Target, the tRNA threonylcarbamoyladenosine biosynthesis protein TsaE from Aminobacterium: MEITTASPEETKQVGIYMSDHVYPGLSILLYGDLGAGKTMLVRGLGEGLGARGVRSPSFTLINEYNGRLPLAHVDLYRLEKGEEYDLGLSEYLDDGFVMVIEWPDRLNVLPPEDTWILFFDRVSENVRRISFEAKGEKACQKLHALYKELEESKS

Starting antibody Fv, with heavy (HC) and light (LC) chains each numbered sequentially: VH: QVQLVQSGAEMKKPGSSVKVSCKASGGSFGTQMTDWVRQAPGQGLEWMGGIIPRLGFTKYAEKFQGRLTITADRATNTAYMELSSLRFEDTAIYYCARASDDEDSDGYFAYWGQGTLVTVSS VL: DIVMTQSPLSLPVTPGEPASISCRSNQSLLDPDGINLLNWYLQRPGQSPQVLIYFASNRYPGVPDRFSGSGSGTDFTLKISRVEAEDVGVYYCMQIINLRITFGPGTKVDIK

Here is the predicted structure of the unmutated complex.
């Protein structure tokens, strides 16, 4: 599944649509280089959940937000490249968080189910391509519903 | 506003261990990194390590790997450091420190504990 | 590992005169976002350290404007435009690349 956005505002709007399809215990893994649109999408997701002040974490690795669902925004960029880390992220999922992880290649173990996997490519200055995969039955069903909504919004 | 209050001074013998506490009032204890910095008499500041309690994330300076354990109790908003196999050169003031709670202004130590003197002598 | 140096290590001053402290690292402290991950602290006698300047040039709230920081990459400077008696203490630079922290050796500022 793949979509293209023509501006940062369109990328944010994808995040807003995602907020209607996320659920407690869903992990969302964001792959892509700096400036590929990951943080803009997360701001949209947070806005759609009714959270305020969503920003990428800096030196604390994680920010928590309250909204219709609790949101954990994890950014592992500042962890050493080429090292694999075991972080206590399963507690967040057990607590019913929607968890968004930027730079998930820093993790030793990835969530096995209830996961969306997004790949961001910068096509040009304002154009982004976002590819979606899912693991787990519910994650797949919710992703399919999101994709249908995104396709209808382009019409 | 965050305040960091540390446990009292300790007198220890070589080969023993010391555990220093750092209780936070205010701020987001679970998601913020708490770091430990020591200062031997007449010497400079030396970073030892830190913890992000909710993640179970710890990082240690290479010098202290194997002797230093940093833990946290989220129920009491208290971080701990335990330094084992104490030597005379471990005599120092031990500080805990934390960044600002402002997400856009972290990456420096805005808040410091009062320091805990640990004296290692026979 | 990042090595931090400071010069001078001891700086006798006359009140009212300017002072300048250099900090140097063996690796660039400029992150991809264009932020220099270099901070300055003052430790007054008998006190815990306190932050003066963060990210090379930003004064922490409440720090007098006689303190200024400059530099980028590997070379950084802290300046005091007119030294006051309360500025006596040890000044440390600090880096935080990859969540690993290194302090410089310190510069002791004292009255002549």
């Amino acid at each position: 599944m793949e979509i293209t956005t023509a501006s940062p505002e369109e990328t944010k709007q994808v995040g807003i649509y995602m907020s209607d399809h996320v659920y407690p215990g869903l992990s969302i893994l964001l792959y892509g280089d700096l400036g590929a649109g990951k943080t803009m999408l997360v701001r949209g997701l947070g806005e759609g959940l009714g959270a305020r002040g969503v920003r990428s974490p800096s030196f604390t690795l994680i920010n928590e937000y309250n909204g219709r669902l609790p949101l954990a925004h994890v950014d592992l960029y500042r962890l050493e490249k080429g090292e694999e880390y075991d972080l206590g992220l399963s507690e967040y999922l057990d607590d019913g968080f929607v968890m968004v992880i930027e730079w998930p290649d820093r993790l030793n173990v990835l969530p096995p189910e209830d996961t969306w996997i997004l790949f961001f490519d910068r096509v040009s200055e304002n154009v982004r391509r976002i590819s979606f995969e899912a693991k787990g039955e519910k994650a797949c069903q919710k992703l399919h519903a999101l994709y249908k909504e995104l396709e209808e919004s382009k019409s | 506003q965050v305040q960091l209050v540390q446990s009292g001074a300790e007198m220890k013998k070589p080969g023993s261990s010391v555990k220093v506490s750092c209780k936070a009032s205010g701020g987001s204890f679970g998601t913020q990194m708490t770091d430990w910095v020591r200062q031997a008499p007449g010497q400079g500041l030396e970073w030892m390590g830190g913890i992000i309690p909710r993640l179970g994330f710890t990082k240690y300076a290479e010098k202290f790997q194997g002797r230093l354990t940093i833990t946290a109790d989220r129920a009491t908003n208290t971080a701990y450091m335990e330094l084992s196999s104490l030597r005379f050169e471990d005599t120092a003031i031990y500080y805990c420190a934390r960044a600002s709670d402002d997400e856009d202004s972290d990456g420096y130590f805005a808040y410091w504990g009062q320091g805990t003197l640990v004296t290692v002598s026979s | 590992d990042i090595v931090m140096t400071q010069s001078p290590l001891s700086l006798p001053v006359t009140p009212g005169e300017p002072a300048s402290i250099s900090c140097r690292s063996n690796q660039s402290l400029l992150d991809p976002d264009g932020i220099n991950l270099l901070n300055w602290y003052l430790q007054r006698p008998g006190q815990s350290p306190q932050v003066l300047i963060y990210f090379a040039s930003n004064r922490y709230p409440g720090v007098p404007d006689r303190f200024s920081g400059s530099g980028s990459g590997t070379d950084f400077t802290l300046k005091i435009s007119r030294v006051e008696a309360e500025d006596v203490g040890v000044y440390y630079c600090m880096q935080i690349i990859n969540l690993r922290i290194t302090f410089g050796p310190g510069t002791k500022v004292d009255i002549k």

All structures and binding outcomes here are computed predictions, not measurements.

## Variant 1: LC 33

For LC aspartate 33 to lysine, we'd expect stronger binding than the starting design's. This CDR-L1 aspartate only grazes target Arg78. Lysine packs against target Leu34 and Tyr77, and LC Leu37 gains contact with Arg78. The added packing seems to outweigh placing a positive charge near that arginine. This variant becomes the parent sequence.

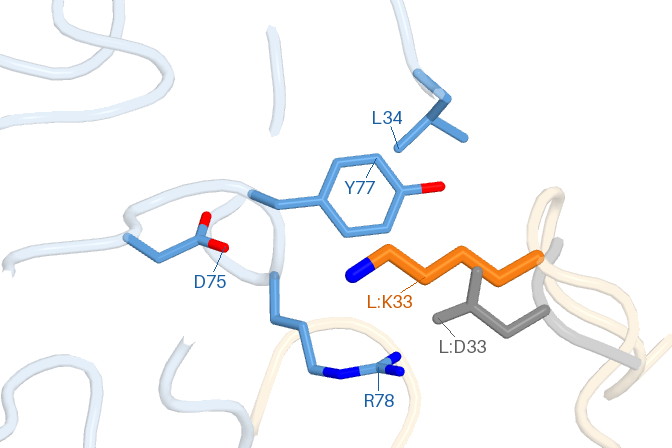
LC aspartate 33 (gray) to lysine (orange), with target Leu34, Tyr77 and Arg78 in blue. In every panel, a dashed line is a polar contact in that particular model; some don't hold up in repeat predictions, and the text doesn't count them.

## Variant 2: HC 52, LC 96 and 100

The short version for HC isoleucine 52 to alanine, LC isoleucine 96 to aspartate and LC arginine 100 to alanine: much worse predicted binding. No reliable pose emerges. In the parent, HC Ile52 rests on target Thr60 and Leu61, LC Ile96 meets target Phe59, and LC Arg100 brushes target Glu80. Losing nonpolar packing is a plausible cause, though no swap is isolated.

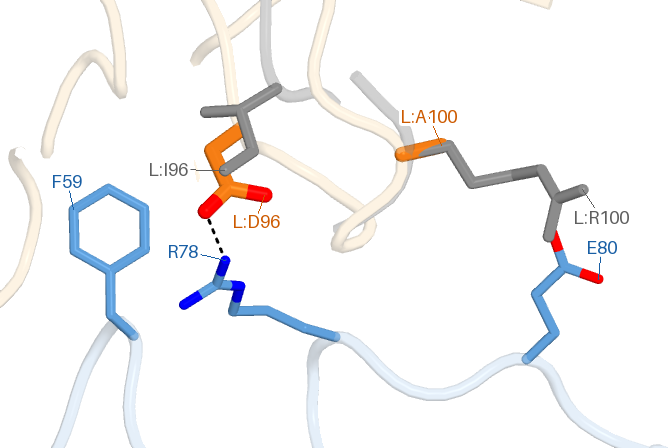
LC isoleucine 96 to aspartate and arginine 100 to alanine, with target Phe59 and Glu80.

## Variant 3: HC 55 and 57, LC 33

Relative to the parent sequence, the variant with HC leucine 55 to methionine, HC phenylalanine 57 to tyrosine and LC lysine 33 to proline is predicted to bind far worse. All three positions keep their packing partners, and HC Met55 adds target Leu87, while LC Leu37 loses target Arg78. These small shifts don't explain so large a drop.

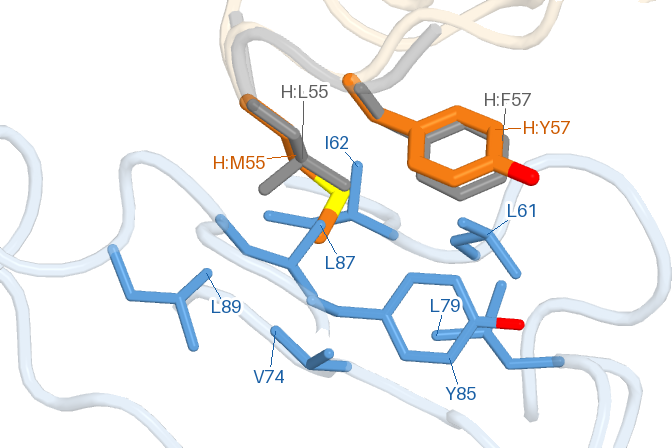
HC leucine 55 to methionine and phenylalanine 57 to tyrosine, with target Leu61, Ile62, Tyr85 and Leu87.

## Variant 4: HC 32 and 99

After HC glutamine 32 to arginine and HC alanine 99 to asparagine, the binder is predicted to gain affinity. In CDR-H1, arginine packs against target Thr60, which glutamine hardly reaches. In CDR-H3, asparagine skims target Phe59, where alanine has no lasting contact. Longer reach may help at either site, and both swaps carry forward.

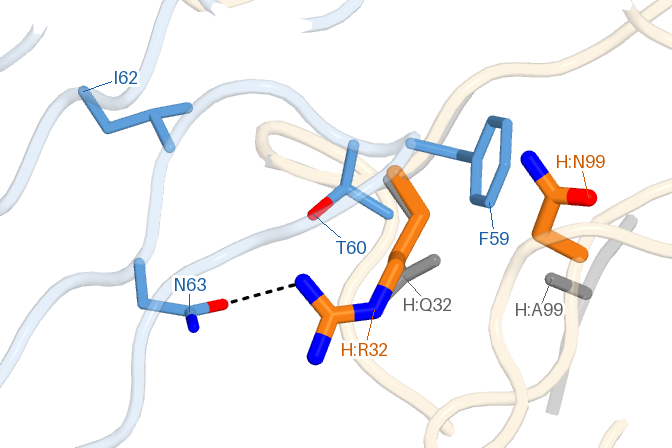
HC glutamine 32 to arginine and alanine 99 to asparagine, with target Phe59 and Thr60.

## Variant 5: HC 55, LC 31

Between the parent sequence and the variant with HC leucine 55 to lysine and LC aspartate 31 to glutamine, the better predicted binder is the parent, by far. The variant has no convincing pose. It puts a charge where leucine packs on target Leu61 and Ile62, and removes the aspartate's salt bridge to target Arg78. Either could hurt.

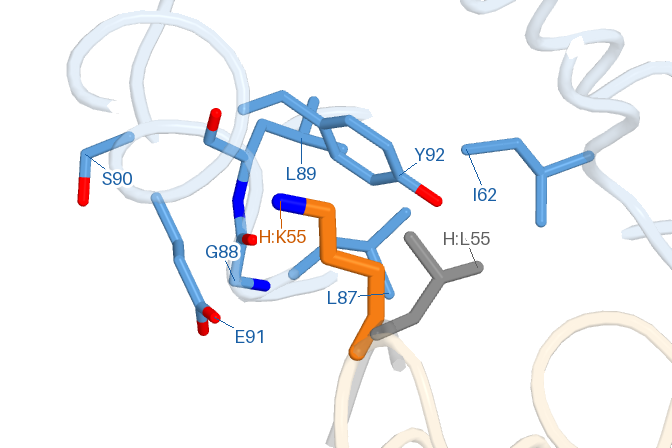
HC leucine 55 to lysine, overlaid on the earlier pose, with target Ile62, Leu87 and Gly88.

## Variant 6: HC 55 and 104, LC 99

With HC leucine 55 to arginine, HC aspartate 104 to glutamate and LC leucine 99 to asparagine, predicted affinity falls sharply, and the pose is uncertain. HC Asp104 only grazes target Arg55 in the parent, but both leucines pack on target Leu61, and LC Leu99 also covers target Phe59 and Arg78. Polar replacements probably suit this greasy surface poorly.

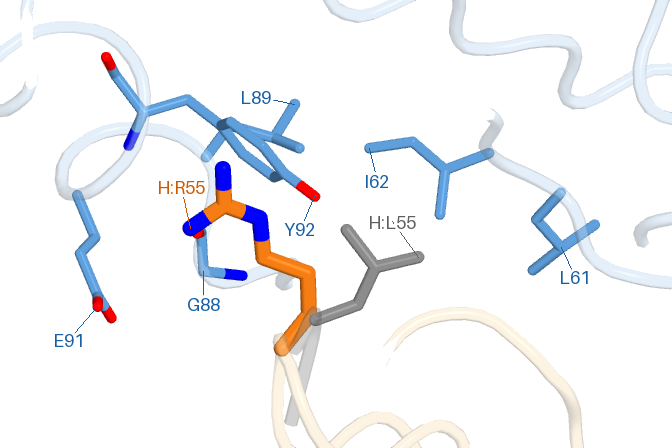
HC leucine 55 to arginine, overlaid on the earlier pose, with target Leu61, Ile62 and Gly88.

## Variant 7: HC 30 and 31, LC 32

For HC glycine 30 to arginine, HC threonine 31 to isoleucine and LC proline 32 to glutamate, we'd expect stronger binding than the parent's. Arginine forms a salt bridge to target Glu64 from a previously idle position. Isoleucine keeps threonine's contacts with target Ile62 and Glu64, using a more nonpolar side chain. Glutamate makes a backbone hydrogen bond to target Tyr77, which proline only brushes. The credit can't be divided, and all three swaps join the parent sequence.

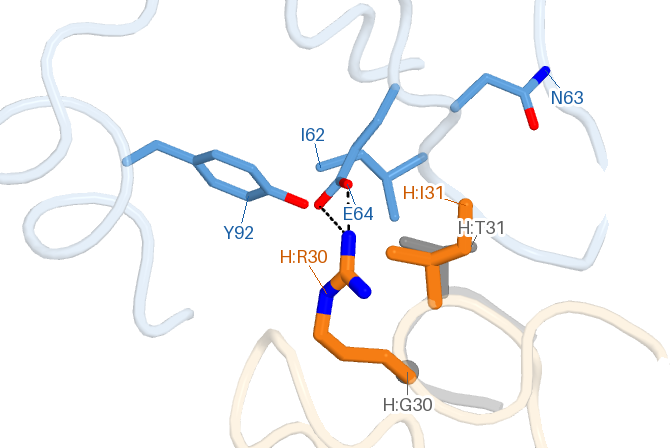
HC glycine 30 to arginine and threonine 31 to isoleucine, with target Ile62 and Glu64.

## Variant 8: HC 31 and 52, LC 98

The short version for HC isoleucine 31 to valine, HC isoleucine 52 to valine and LC asparagine 98 to serine: much worse predicted binding. HC Val31 keeps its partners, but HC Val52 loses target Leu61 and LC Ser98 hardly reaches target Glu80. LC Leu99 also comes away from target Phe59, Leu61 and Arg78. Shortening several side chains together may loosen the fit, despite a new hydrogen bond from HC Arg32 to target Thr60.

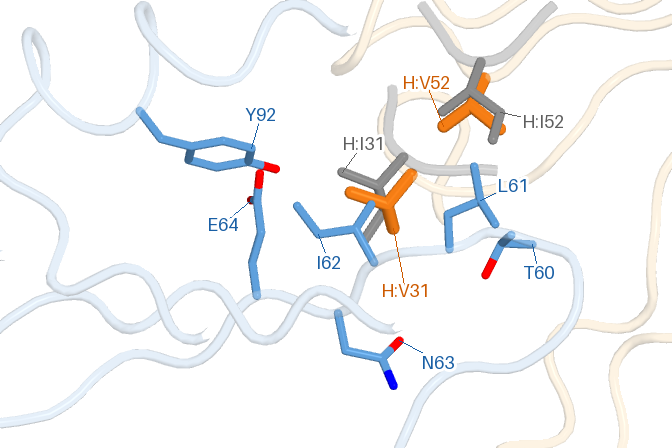
HC isoleucines 31 and 52 to valine, with target Thr60, Leu61, Ile62 and Glu64.

## Variant 9: LC 31

Relative to the parent sequence, the LC aspartate 31 to asparagine variant is predicted to bind more weakly. The salt bridge to target Arg78 fades to a glancing contact. Next door, LC Glu32 trades its hydrogen bond for packing, and LC Lys33 loses target Leu34 and Tyr77. Since aspartate and asparagine are similar in size, the charge appears to matter.

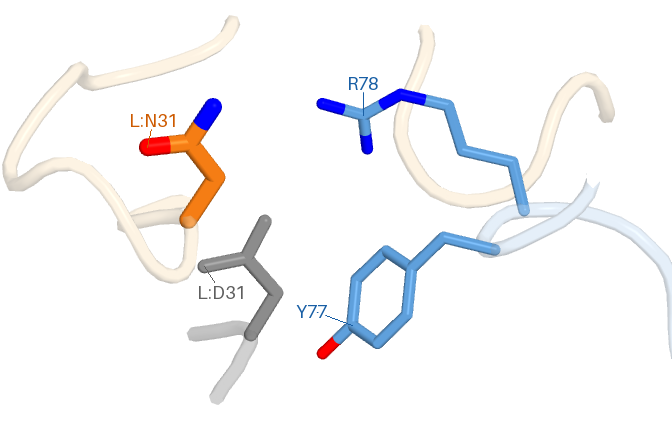
LC aspartate 31 to asparagine, with target Tyr77 and Arg78.

## Variant 10: LC 96

After LC isoleucine 96 to valine, predicted affinity is about level with the parent's. Both residues pack on target Phe59 from CDR-L3, so the extra carbon seems dispensable. The parent keeps isoleucine.

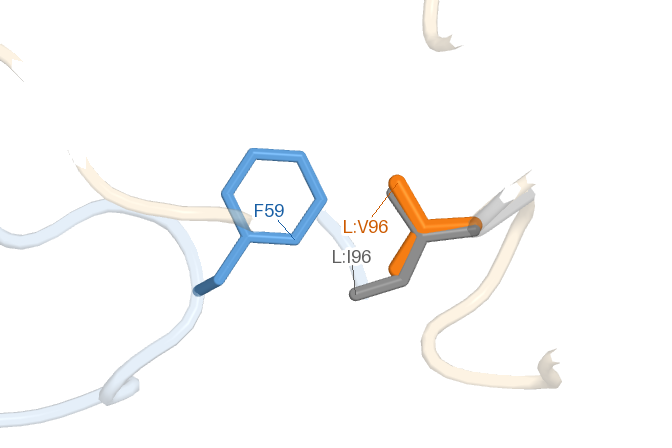
LC isoleucine 96 to valine, with target Phe59.

## Variant 11: LC 33

Of the parent sequence and the LC lysine 33 to aspartate variant, the better predicted binder is the parent. Aspartate only skims target Leu34, Tyr77 and Arg78. This reversal supports the idea that lysine's long side chain offers more through packing than aspartate does through charge.

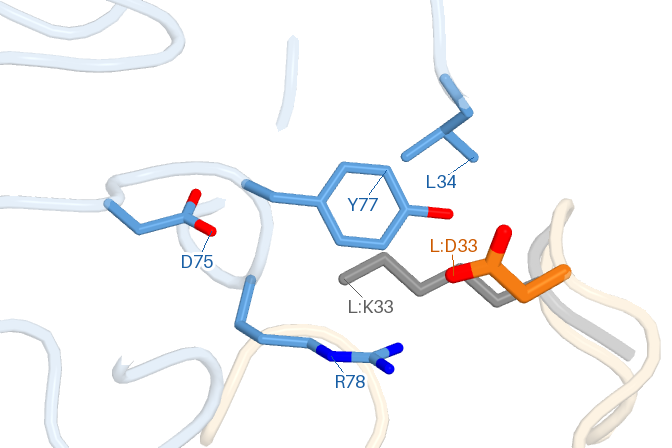
LC lysine 33 to aspartate, with target Leu34, Tyr77 and Arg78.

## Variant 12: HC 30 and 52

With HC arginine 30 to isoleucine and HC isoleucine 52 to valine, predicted affinity stays roughly where it was. The salt bridge to target Glu64 disappears, and valine loses target Thr60 and barely reaches target Leu61. Neither loss seems decisive, so HC Val52 alone is unlikely to explain variant 8. Neither swap is kept.

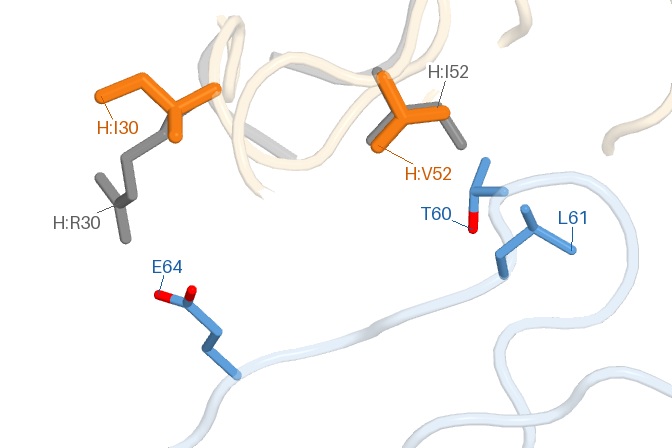
HC arginine 30 to isoleucine and isoleucine 52 to valine, with target Thr60, Leu61 and Glu64.

## Variant 13: HC 31

For HC isoleucine 31 to phenylalanine, we'd expect far weaker binding than the parent's. The ring keeps target Glu64 but loses target Ile62, and HC Arg54 stops packing on target Glu91. An aromatic ring may be too bulky for a site that accommodates threonine or isoleucine.

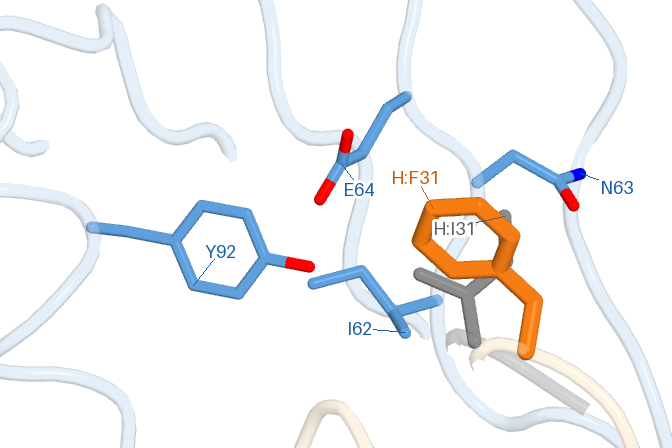
HC isoleucine 31 to phenylalanine, with target Ile62 and Glu64.

## Variant 14: HC 103

The short version for HC glutamate 103 to phenylalanine: little or no change in predicted binding. This CDR-H3 glutamate brushes target Gly53 and Arg55, whereas the ring packs on target Arg55, Asn63 and Tyr65. The added contact brings no evident benefit, perhaps because it costs a favorable charge near the arginine. Glutamate stays.

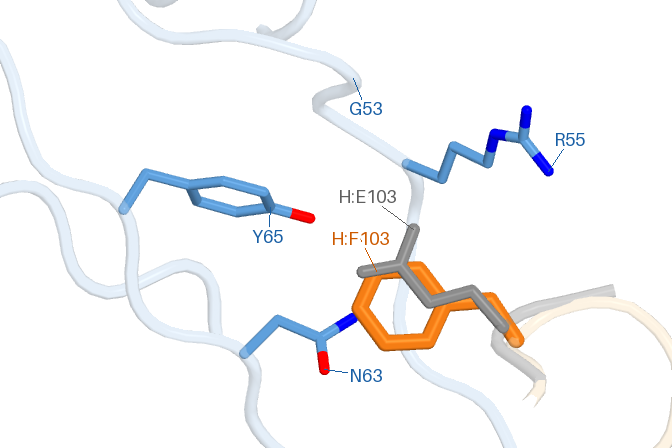
HC glutamate 103 to phenylalanine, with target Arg55, Asn63 and Tyr65.

## Variant 15: HC 55

Relative to the parent sequence, the HC leucine 55 to glutamine variant is expected to bind far worse. Glutamine touches target Ile62 and Leu87 but loses target Leu61 and the backbone hydrogen bond with target Gly88. HC Ile31 and Arg54 also lose packing. This lone swap suggests that the site needs a nonpolar side chain, and the methionine variant hints that leucine's shape may matter too.

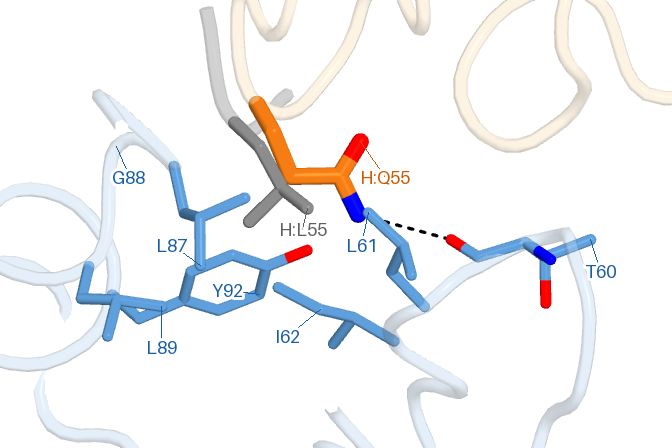
HC leucine 55 to glutamine, with target Leu61, Ile62, Leu87 and Gly88.

## Variant 16: HC 57

After HC phenylalanine 57 to serine, the binder shows a large predicted loss in affinity. This CDR-H2 ring packs among target Leu61, Leu79, Tyr85 and Leu87, while serine only grazes target Glu84. Extra packing by HC Leu55 and a salt bridge from HC Lys59 to target Glu83 apparently can't make up for the vacated hydrophobic site.

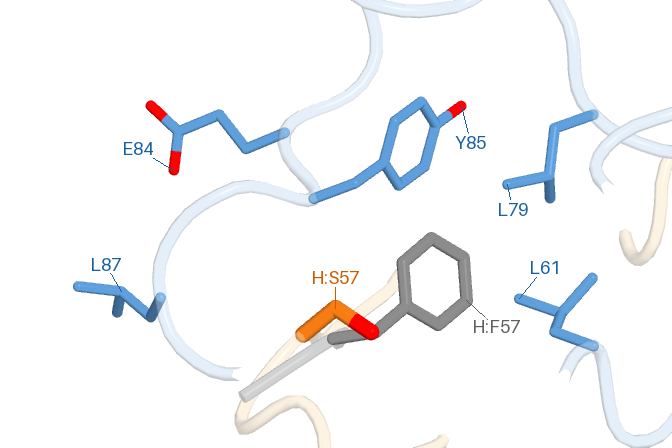
HC phenylalanine 57 to serine, with target Leu61, Leu79, Glu84, Tyr85 and Leu87.

## What the target wants

The best design is variant 7, predicted to bind far better than the start: VH: QVQLVQSGAEMKKPGSSVKVSCKASGGSFRIRMTDWVRQAPGQGLEWMGGIIPRLGFTKYAEKFQGRLTITADRATNTAYMELSSLRFEDTAIYYCARNSDDEDSDGYFAYWGQGTLVTVSS VL: DIVMTQSPLSLPVTPGEPASISCRSNQSLLDEKGINLLNWYLQRPGQSPQVLIYFASNRYPGVPDRFSGSGSGTDFTLKISRVEAEDVGVYYCMQIINLRITFGPGTKVDIK

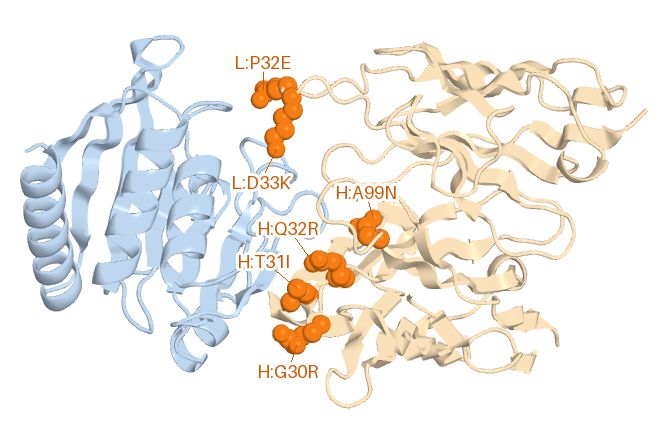
The final complex, with the target pale blue, the binder pale orange and changed side chains as orange spheres.

The design carries HC Arg30, Ile31, Arg32 and Asn99, and LC Glu32 and Lys33. The predictions favor a hydrophobic core, with HC Leu55 and Phe57 on the patch around target Leu61, and a compact branched residue such as HC Ile31 against target Ile62. Target Phe59 is covered by nonpolar LC Leu37, Phe55, Ile96 and Leu99, with valine tolerated at LC 96.

Around that core, the models favor an acid at LC 31 for target Arg78 and lysine's reach at LC 33. HC Arg32 hydrogen-bonds to target Asn63 and the Ile62 backbone. HC Arg54 pairs with target Glu64, Glu91 and Asp95, and HC Arg74 with Glu91, though neither arginine is tested by a swap. HC 30 and 103 look more forgiving.

The predictions argue against polar residues at HC 55, a small polar one at HC 57, a bulky ring at HC 31, neutralizing LC 31, and trimming several packing side chains at once.